The target was the restriction endonuclease type IV Mrr domain-containing protein from Aquibacillus halophilus.

Target sequence: MMFSKKLDSFFKRHYPQKKEPIINEIDQMNEAEFKELLYHLFKQKGYYVKYISNSNDRGADLFLSRGNDKVVVQAIHNYDNIEISVVNEIASVADYYKANDKWIITNRHFTEAATLQANKKRVRLINQDELLLLLKAYNTAKIKIKDKVMEVNKGQN

Starting minibinder sequence: MTEAEKRELRRRLMEAARDHFEKRGVSREEWESFAQGYYEVALEEEDMTVEDIVAQMERNLAQ

Co-folded model of the target and the binder:
Amino acid sequence: MMFSKKLDSFFKRHYPQKKEPIINEIDQMNEAEFKELLYHLFKQKGYYVKYISNSNDRGADLFLSRGNDKVVVQAIHNYDNIEISVVNEIASVADYYKANDKWIITNRHFTEAATLQANKKRVRLINQDELLLLLKAYNTAKIKIKDKVMEVNKGQN
Amino acid sequence: MTEAEKRELRRRLMEAARDHFEKRGVSREEWESFAQGYYEVALEEEDMTVEDIVAQMERNLAQ
């Protein structure tokens, strides 16, 4: 069977990418699975990552540390629009954990009011579009996101 | 490769790209550009027939 490396290289390099977002897979996750996705994503980016597990049920879900960076992260899944109250809550949590950065990450979008408040409170907002960019690098490292999350859930049952 | 063979090759590569990409939502401009570029690289392959070139594209598209 004849094979051309030139044609193979051209094919792989220029194949028109279908912009099918991984977001459909993320939308089908529950909240715990979404947090676990972010946990692994940031570990691969070189952060030390801890779950913030307490009875507060608001504020922050993950603590990230890398060098002098200390970040509290709120992961929000399945909300239509992320409202101003979420921004206010993470600002308080950052002080408690002595974090110097505050991030809210969602598979959705932020209201204009939330965006304005985040600017005031110096809260970084990572919406659906930026989340997809972060996952692009993770995907090119050969994806086992769904397999790893599902393996953990199977062990609980 | 004869001029007739070149025209046949280009037509078959365009047809394969069309059949694969249109039903997958890729714009005509994008898949035509891809198929044309593939064709131009294929013209540089001295040891491949029209059938060899088309078969390789079809195998890659099938993955």
């Amino acid at each position: 069977m004849m094979f051309s490396k030139k044609l193979d290289s051209f094919f792989k390099r220029h194949y028109p990418q279908k912009k099918e977002p991984i977001i459909n897979e993320i939308d089908q996750m529950n909240e715990a699975e979404f947090k676990e996705l972010l946990y692994h994503l940031f570990k691969q980016k070189g952060y030390y990552v801890k779950y913030i597990s307490n009875s507060n049920d608001r504020g922050a879900d993950l603590f990230l540390s890398r060098g002098n960076d200390k970040v509290v992260v709120q992961a929000i899944h399945n909300y239509d629009n992320i409202e101003i109250s979420v921004v206010n809550e993470i600002a308080s949590v950052a002080d408690y954990y002595k974090a110097n950065d505050k991030w809210i990450i969602t598979n959705r979008h932020f209201t204009e009011a939330a965006t304005l408040q985040a600017n005031k409170k110096r809260v970084r907002l990572i919406n659906q579009d930026e989340l997809l960019l972060l996952l692009k690098a993770y995907n090119t490292a050969k994806i086992k996101i769904k397999d790893k999350v599902m393996e953990v859930n199977k062990g609980q049952n | 490769m004869t001029e007739a063979e070149k025209r046949e090759l280009r037509r078959r590569l365009m047809e394969a790209a069309r059949d694969h990409f249109e039903k997958r939502g890729v714009s005509r401009e994008e898949w035509e550009s891809f198929a044309q570029g593939y064709y131009e690289v294929a013209l540089e392959e001295e040891d491949m027939t029209v059938e060899d070139i088309v078969a390789q594209m079809e195998r890659n598209l099938a993955q």

All structures and binding outcomes here were computed predictions, and none was checked by experiment.

## Trial 1: positions 21 and 56

The binder was edited from F to Y at position 21 and Q to K at position 56. In helix 1, F21 had rested against target Y15 and P16. In helix 3, Q56 had contacted target F3 and S4, hydrogen-bonding to the S4 backbone.

With these edits, the binder was predicted to bind less tightly than the starting design, which remained the incumbent. The variant could not be placed reliably on the target, so neither edit could be singled out.

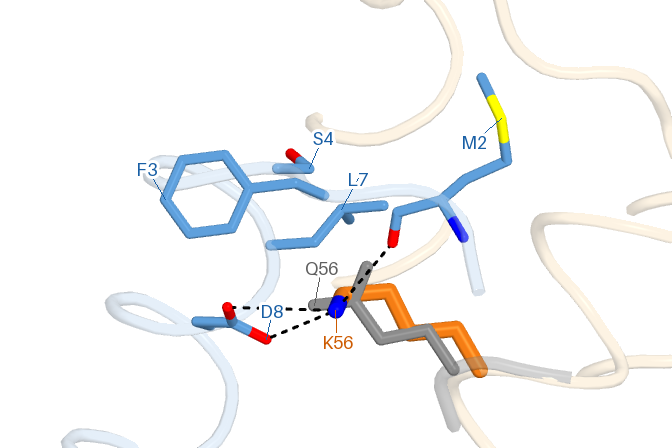
Q to K at binder position 56 near target F3, S4 and L7, with the old side chain gray, the new one orange and target residues blue. These views use one predicted model apiece and draw its polar contacts as dashes; the text follows the consensus of the predictions, so the two can differ.

## Trial 2: positions 42 and 61

The edits were A to I at position 42, in helix 2, and L to Q at position 61, in helix 3. A42 had touched target L7, and L61 target F11.

The pair was flagged as a probably looser binder than the incumbent in the prediction, and no dependable binding geometry emerged. Isoleucine may have crowded L7, or polar glutamine may have been a poor partner for the F11 ring.

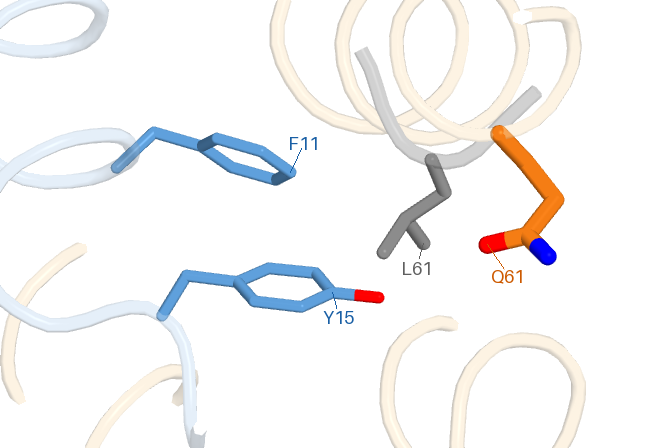
L to Q at binder position 61, overlaid on the earlier pose beside target F11 and Y15.

## Trial 3: positions 30 and 60

This trial combined E to S at position 30 with N to G at position 60. E30, in helix 2, had only grazed target P16, while N60, in helix 3, had leaned on target F11.

The predicted binding verdict was a large improvement, and the variant became the incumbent. S30 lay against target E130 and hydrogen-bonded to it, while G60 made only faint contact with target F11 and Q17. Binder F21 and F34 left target P16. F21 gained target L133, binder V26 met target D129, and the backbone of binder R24 hydrogen-bonded to target N127. Replacing a long acidic side chain with a small hydroxyl plausibly let the binder approach the acidic D129 and E130, although the glycine's share was not isolated.

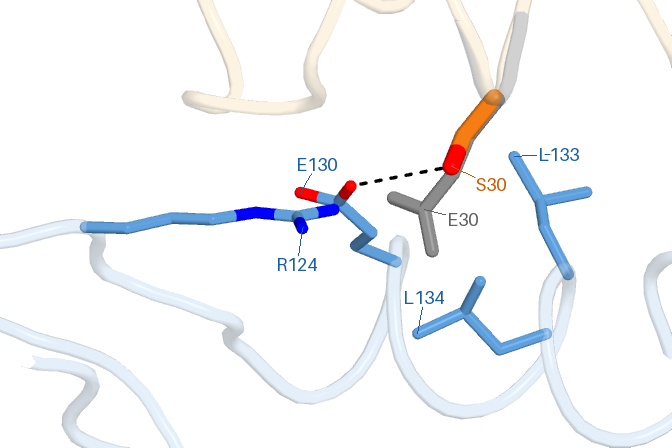
E to S at binder position 30, overlaid on the new pose beside target R124, E130, L133 and L134.

## Trial 4: positions 20 and 56

Two polar residues became aliphatic: H to L at position 20 and Q to V at position 56. H20, in helix 1, had hydrogen-bonded to target Y15, and Q56 to the backbone of target S4.

This binder was expected to bind far less avidly than the incumbent. It shifted on the target, leaving L20 without a lasting contact and V56 against target L7 and F10. Neither new side chain could form a hydrogen bond, which may have removed the anchors that set the binder's position.

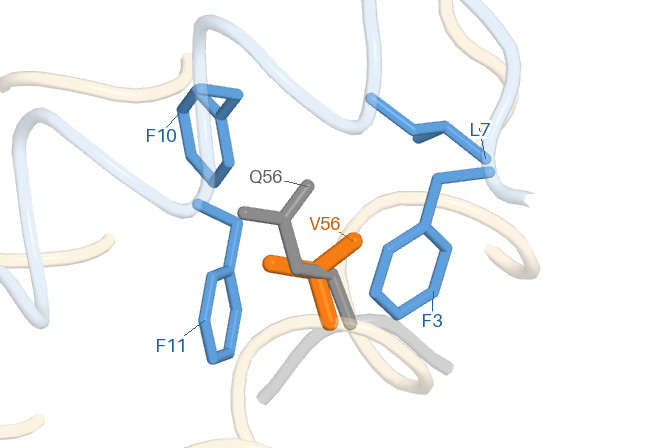
Q to V at binder position 56, overlaid on the new pose beside target F3, L7, F10 and F11.

## Trial 5: positions 21 and 37

The edits were F to I at position 21 and G to N at position 37. F21 had bridged target Y15 and L133, whereas G37, in helix 2, had scarcely reached target F10.

Together they likely made a much looser binder than the incumbent, according to the prediction. No reliable pose was found. Isoleucine may have lacked the ring's reach, but asparagine could also have been responsible.

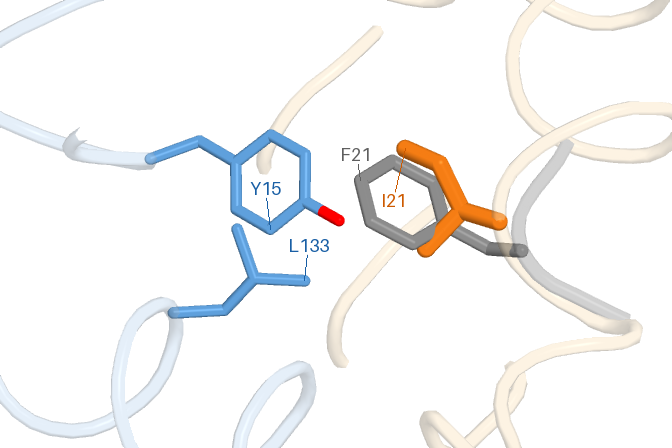
F to I at binder position 21, overlaid on the earlier pose beside target Y15 and L133.

## Trial 6: position 26

A single edit, V to L at position 26, lengthened a side chain in the loop between helices 1 and 2. V26 had sat against target D129 and E130.

With leucine, the modelled binder appeared to bind far less tightly. L26 kept both contacts and added target P16 and L133. However, binder F21 lost L133, and hydrogen bonds disappeared between binder H20 and target Y15 and between the binder's S27 backbone and E130. The larger residue seemed to gain contacts at its neighbors' expense.

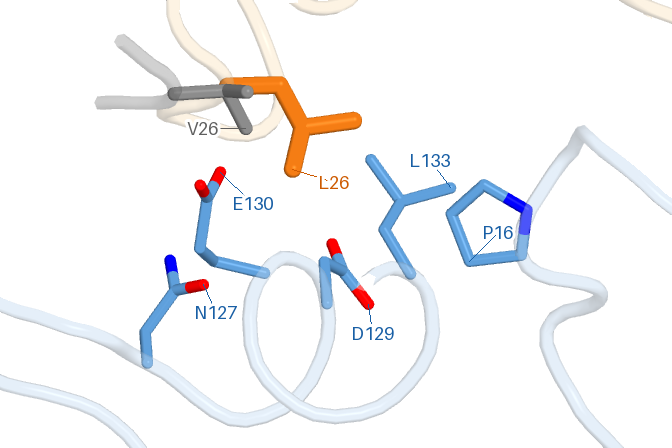
V to L at binder position 26, with target P16, D129, E130 and L133.

## Trial 7: positions 24 and 26

This trial paired R to N at position 24 with V to Y at position 26. The backbone of R24, in helix 1, had hydrogen-bonded to target N127, and V26 had touched target D129 and E130.

The prediction flagged the variant as probably much looser than the incumbent. The binder moved, with the N24 backbone bonding to target K18 and Y26 lying along target P16, Q17 and K18. Binder S27 lost its hydrogen bonds to E130. Tyrosine may have been too bulky for the valine's site, though the two edits were confounded.

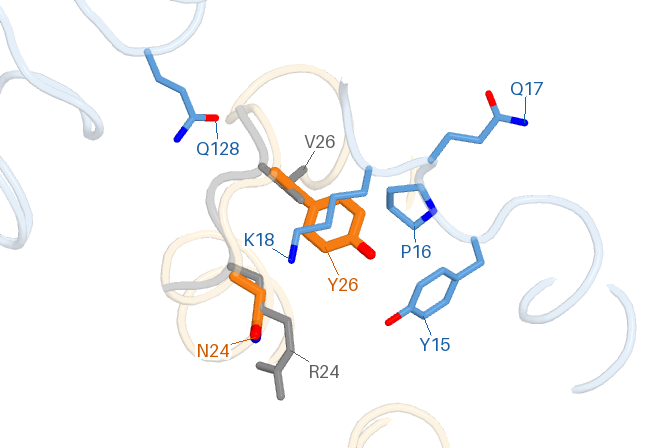
R to N at binder position 24 and V to Y at position 26, overlaid on the new pose beside target P16, Q17 and K18.

## Trial 8: positions 30 and 52

The edits were S to E at position 30 and D to E at position 52. S30 had hydrogen-bonded to target E130, and D52, in helix 3, had touched target M2.

The verdict on predicted binding was much worse. E52 still met M2, but E30 merely brushed target P16 and Q17. Binder F21, V26 and F34 returned to P16, and contacts with target N127, D129 and L133 were lost. This reversal of the trial 3 rearrangement pointed to position 30, where glutamate's size and charge probably both clashed with the acidic patch.

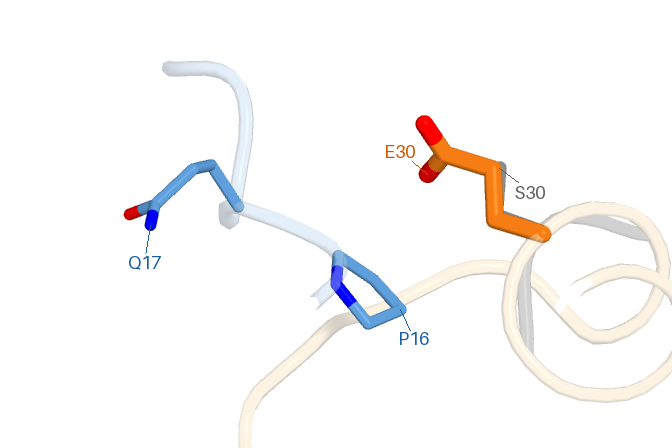
S to E at binder position 30, overlaid on the new pose beside target P16 and Q17.

## Trial 9: position 37

The edit G to M at position 37 added a long side chain where glycine had only skimmed target F10.

The binder with methionine was expected to bind less avidly than the incumbent. M37 reached target A137 and T140, but binder F34, V41 and M48 lost target H14, K6 and M2, respectively. The added bulk may have propped the binder away from the target's N-terminal segment.

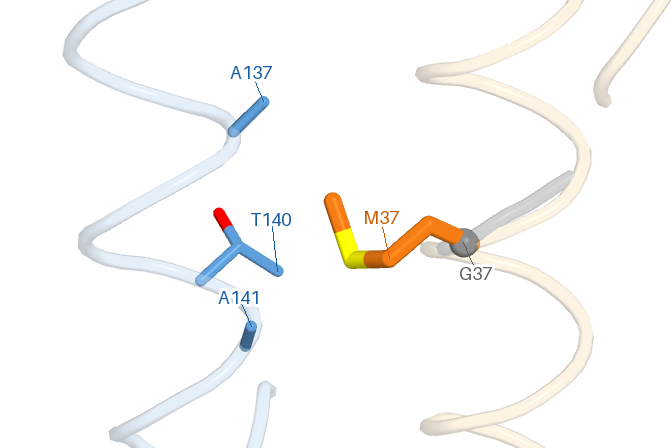
G to M at binder position 37, overlaid on the new pose beside target A137, T140 and A141.

## Trial 10: positions 30 and 47

Here S to M at position 30 accompanied D to Y at position 47. S30 had hydrogen-bonded to target E130, while D47, in the second loop, had made marginal contact with target M2.

These edits were predicted to make a far looser binder than the incumbent. Y47 stayed marginal. M30 contacted target E130, L133 and L134 without the hydrogen bond, and binder F34 lost L133. Extra hydrophobic contact apparently could not replace serine's compact polar fit.

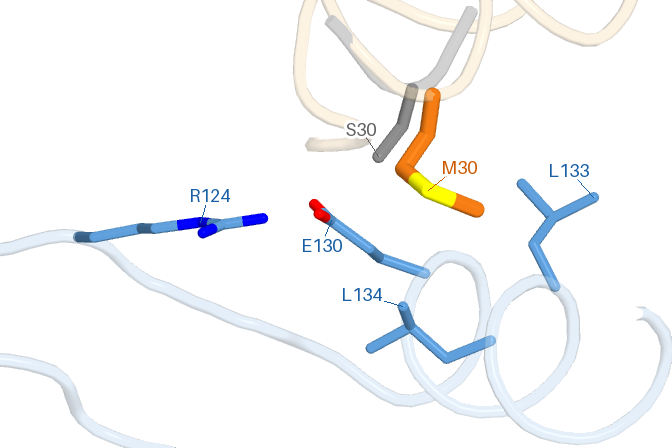
S to M at binder position 30, with target R124, E130, L133 and L134.

## Trial 11: positions 34 and 61

The edits were F to M at position 34 and L to V at position 61. F34, in helix 2, had nestled among target F10, F11, H14, Y15 and L133, and L61 had touched F11 and Y15.

With both edits, the binder appeared in the prediction to bind much less tightly, and its placement was uncertain. Losing a rigid ring and shortening the leucine probably left the target's aromatic cluster poorly covered.

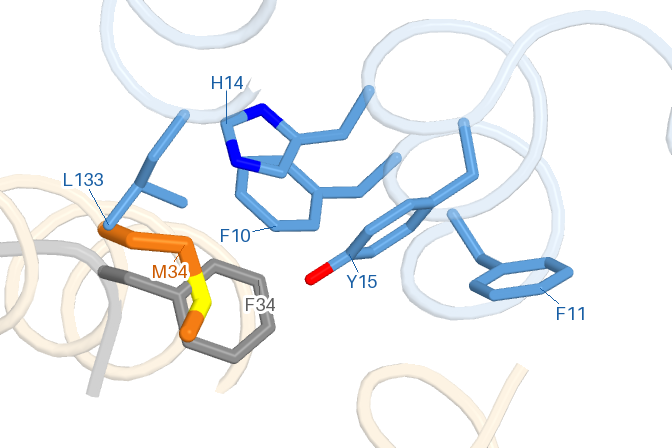
F to M at binder position 34, with target F10, F11, H14, Y15 and L133.

## Trial 12: position 38

The edit Y to A at position 38 removed a helix 2 ring that had lain across target L7, F10 and F11.

The prediction flagged this variant as probably tighter, and it became the incumbent. A38 touched only F10, and binder A42 and I53 lost their packing against L7. In exchange, binder E44 settled against target K6, binder Q56 against L7, and binder M57 against F11. Removing the ring may have let the surrounding side chains seat more comfortably.

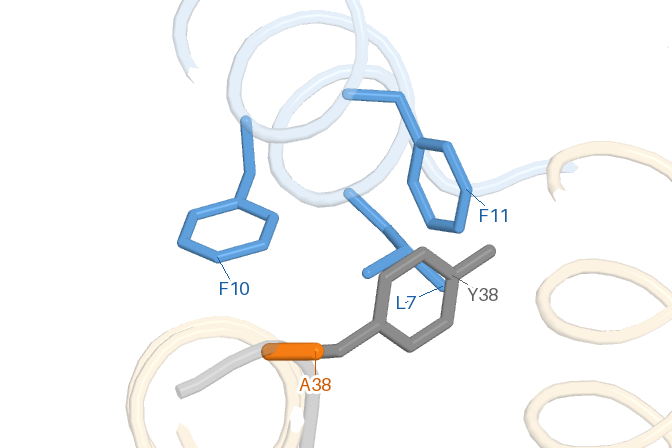
Y to A at binder position 38, with target L7, F10 and F11.

## Trial 13: positions 26 and 30

This trial joined V to Y at position 26 with S to E at position 30. V26 had contacted target D129 and E130, and S30 had hydrogen-bonded to E130.

The computed verdict was that binding worsened greatly. No trustworthy pose was obtained, but both edits enlarged residues facing the acidic patch, and either might have disrupted the fit.

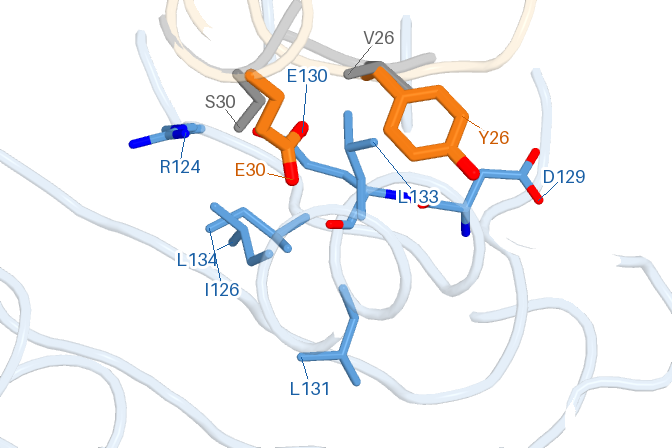
V to Y at binder position 26 and S to E at position 30, overlaid on the earlier pose beside target R124, D129, E130 and L133.

## Trial 14: position 26

Next, V to Y at position 26 was made alone, replacing the valine beside target D129 and E130.

This binder was expected to bind far less avidly than the incumbent, and it too lacked a reliable pose. Tyrosine was thus sufficient for a large predicted loss. Together with the leucine result, this suggested little room for anything larger than valine.

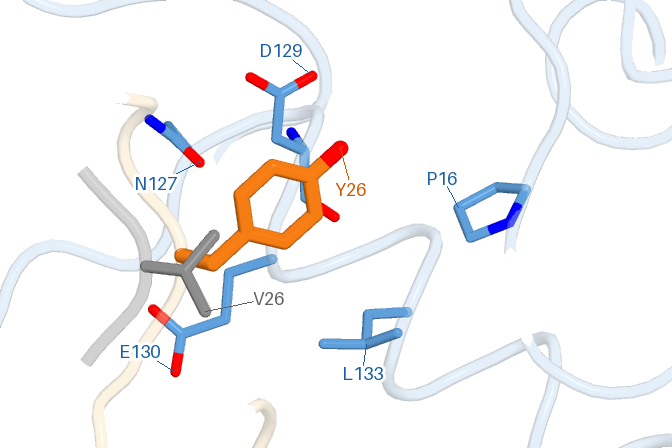
V to Y at binder position 26, overlaid on the earlier pose beside target P16, D129, E130 and L133.

## Trial 15: positions 30 and 53

The edits were S to N at position 30 and I to M at position 53. S30 had hydrogen-bonded to target E130, while I53, in helix 3, now only grazed target L7.

The pair likely made the modelled binder looser than the incumbent. N30 kept a hydrogen bond to E130 but packed against target L134 instead, and M53 remained peripheral. The retained bond may have softened the cost of a larger residue at position 30.

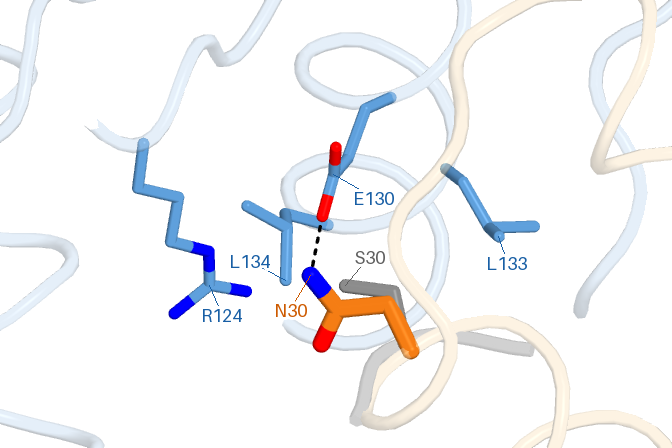
S to N at binder position 30, with target R124, E130, L133 and L134.

## Trial 16: positions 19 and 57

This trial combined D to E at position 19 with M to F at position 57. D19, in helix 1, had made no persistent target contact, and M57, in helix 3, had rested on target F11.

With these edits, the binder was predicted to bind more tightly, and it became the incumbent. E19 still had no stable partner on the target, and F57 kept the F11 contact. Binder R24 gained a salt bridge to target D129, while binder H20 stopped packing against target Y15. Ring-to-ring packing with F11 was a plausible cause, although an indirect effect of E19 could not be excluded.

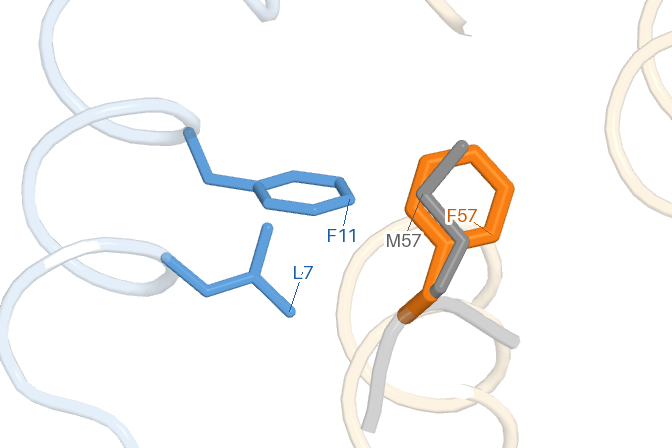
M to F at binder position 57, with target L7 and F11.

## Trial 17: position 30

The edit was S to Q at position 30, where serine by now hydrogen-bonded to both target R124 and E130.

Glutamine was flagged in the prediction as probably giving a much looser binder than the incumbent, with no well-defined pose. Because glutamine is neutral and polar, the result suggested that excess length was harmful here even without a negative charge.

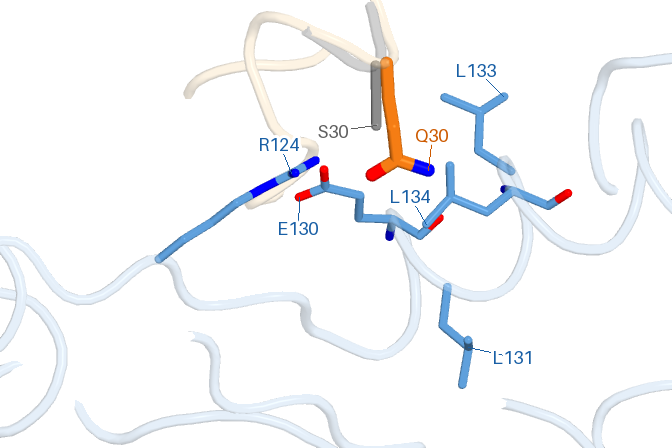
S to Q at binder position 30, overlaid on the earlier pose beside target R124, E130, L133 and L134.

## Trial 18: positions 38 and 56

The edits were A to Y at position 38 and Q to H at position 56. A38 had touched target F10. Q56 had contacted target F3, S4 and L7 and hydrogen-bonded to the S4 backbone.

Predicted binding held roughly steady, and the incumbent was kept. Y38 again covered target L7, F10 and F11, while H56 met L7 and F11 and hydrogen-bonded to target D8. These gains may have been balanced by losses that included the salt bridge from binder R24 to target D129.

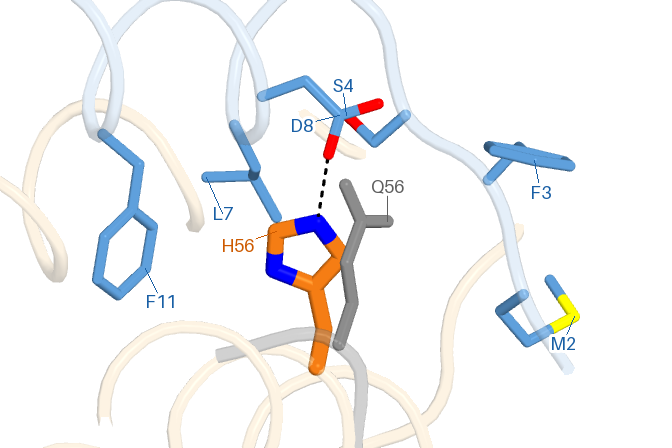
Q to H at binder position 56, with target S4, L7, D8 and F11.

## Trial 19: positions 38 and 52

Here A to Y at position 38 came with D to E at position 52. A38 had contacted target F10, and D52 target M2.

This binder was expected to bind about as avidly as the incumbent, which stayed. E52 kept M2, and Y38 spanned target L7, F10 and F11. Binder A42 and I53 regained L7 as binder Q56 lost it. Tyrosine and alanine seemed to support alternative packing arrangements, so alanine's earlier advantage may have depended on the surrounding sequence.

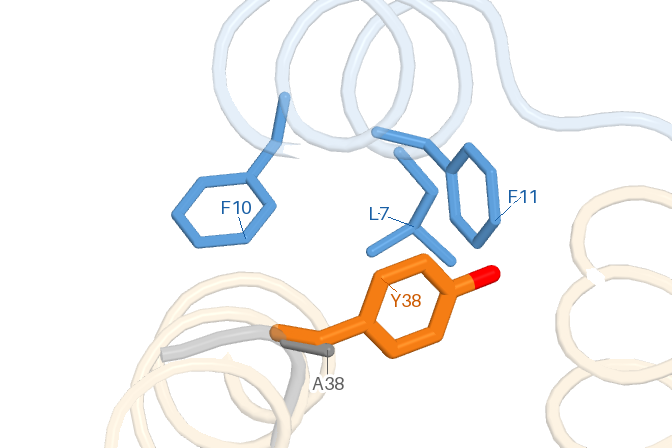
A to Y at binder position 38, with target L7, F10 and F11.

## What the predictions favored

The best design came from trial 16 and was predicted to bind far better than the start, with a confidently modelled interface. It carried D to E at position 19, E to S at position 30, Y to A at position 38, M to F at position 57 and N to G at position 60.

Final sequence: MTEAEKRELRRRLMEAAREHFEKRGVSRESWESFAQGAYEVALEEEDMTVEDIVAQFERGLAQ

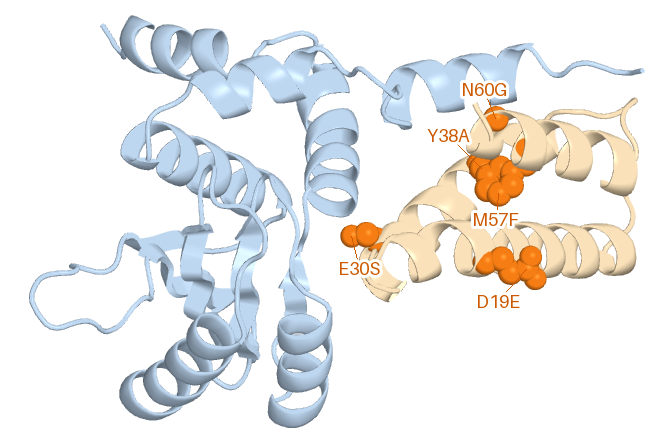
The final complex, with the target pale blue, the binder pale orange and side chains that differ from the start as orange spheres.

The predictions favored a binder that held two target surfaces at once. The N-terminal segment called for hydrophobic cover over target F10, F11 and Y15, supplied by aromatic binder residues F21, F34 and F57 and aliphatic V41 and L61. Polar anchors bordered this core, with binder H20 bonding to target Y15, binder E44 to target K6, and binder E45 and Q56 to target S4. Position 38 accepted alanine or, in some combinations, tyrosine.

The charged patch of target R124, D129 and E130 favored compact binder residues, namely valine at position 26 and a hydrogen-bonding serine at position 30, supported by binder R24, S27 and E29. The clearest thing to avoid was added bulk at positions 26, 30 and 37, even when it created new contacts. Variants that removed the rings at positions 21 or 34, or made positions 20 and 56 aliphatic, were also disfavored, although that evidence came only from paired edits.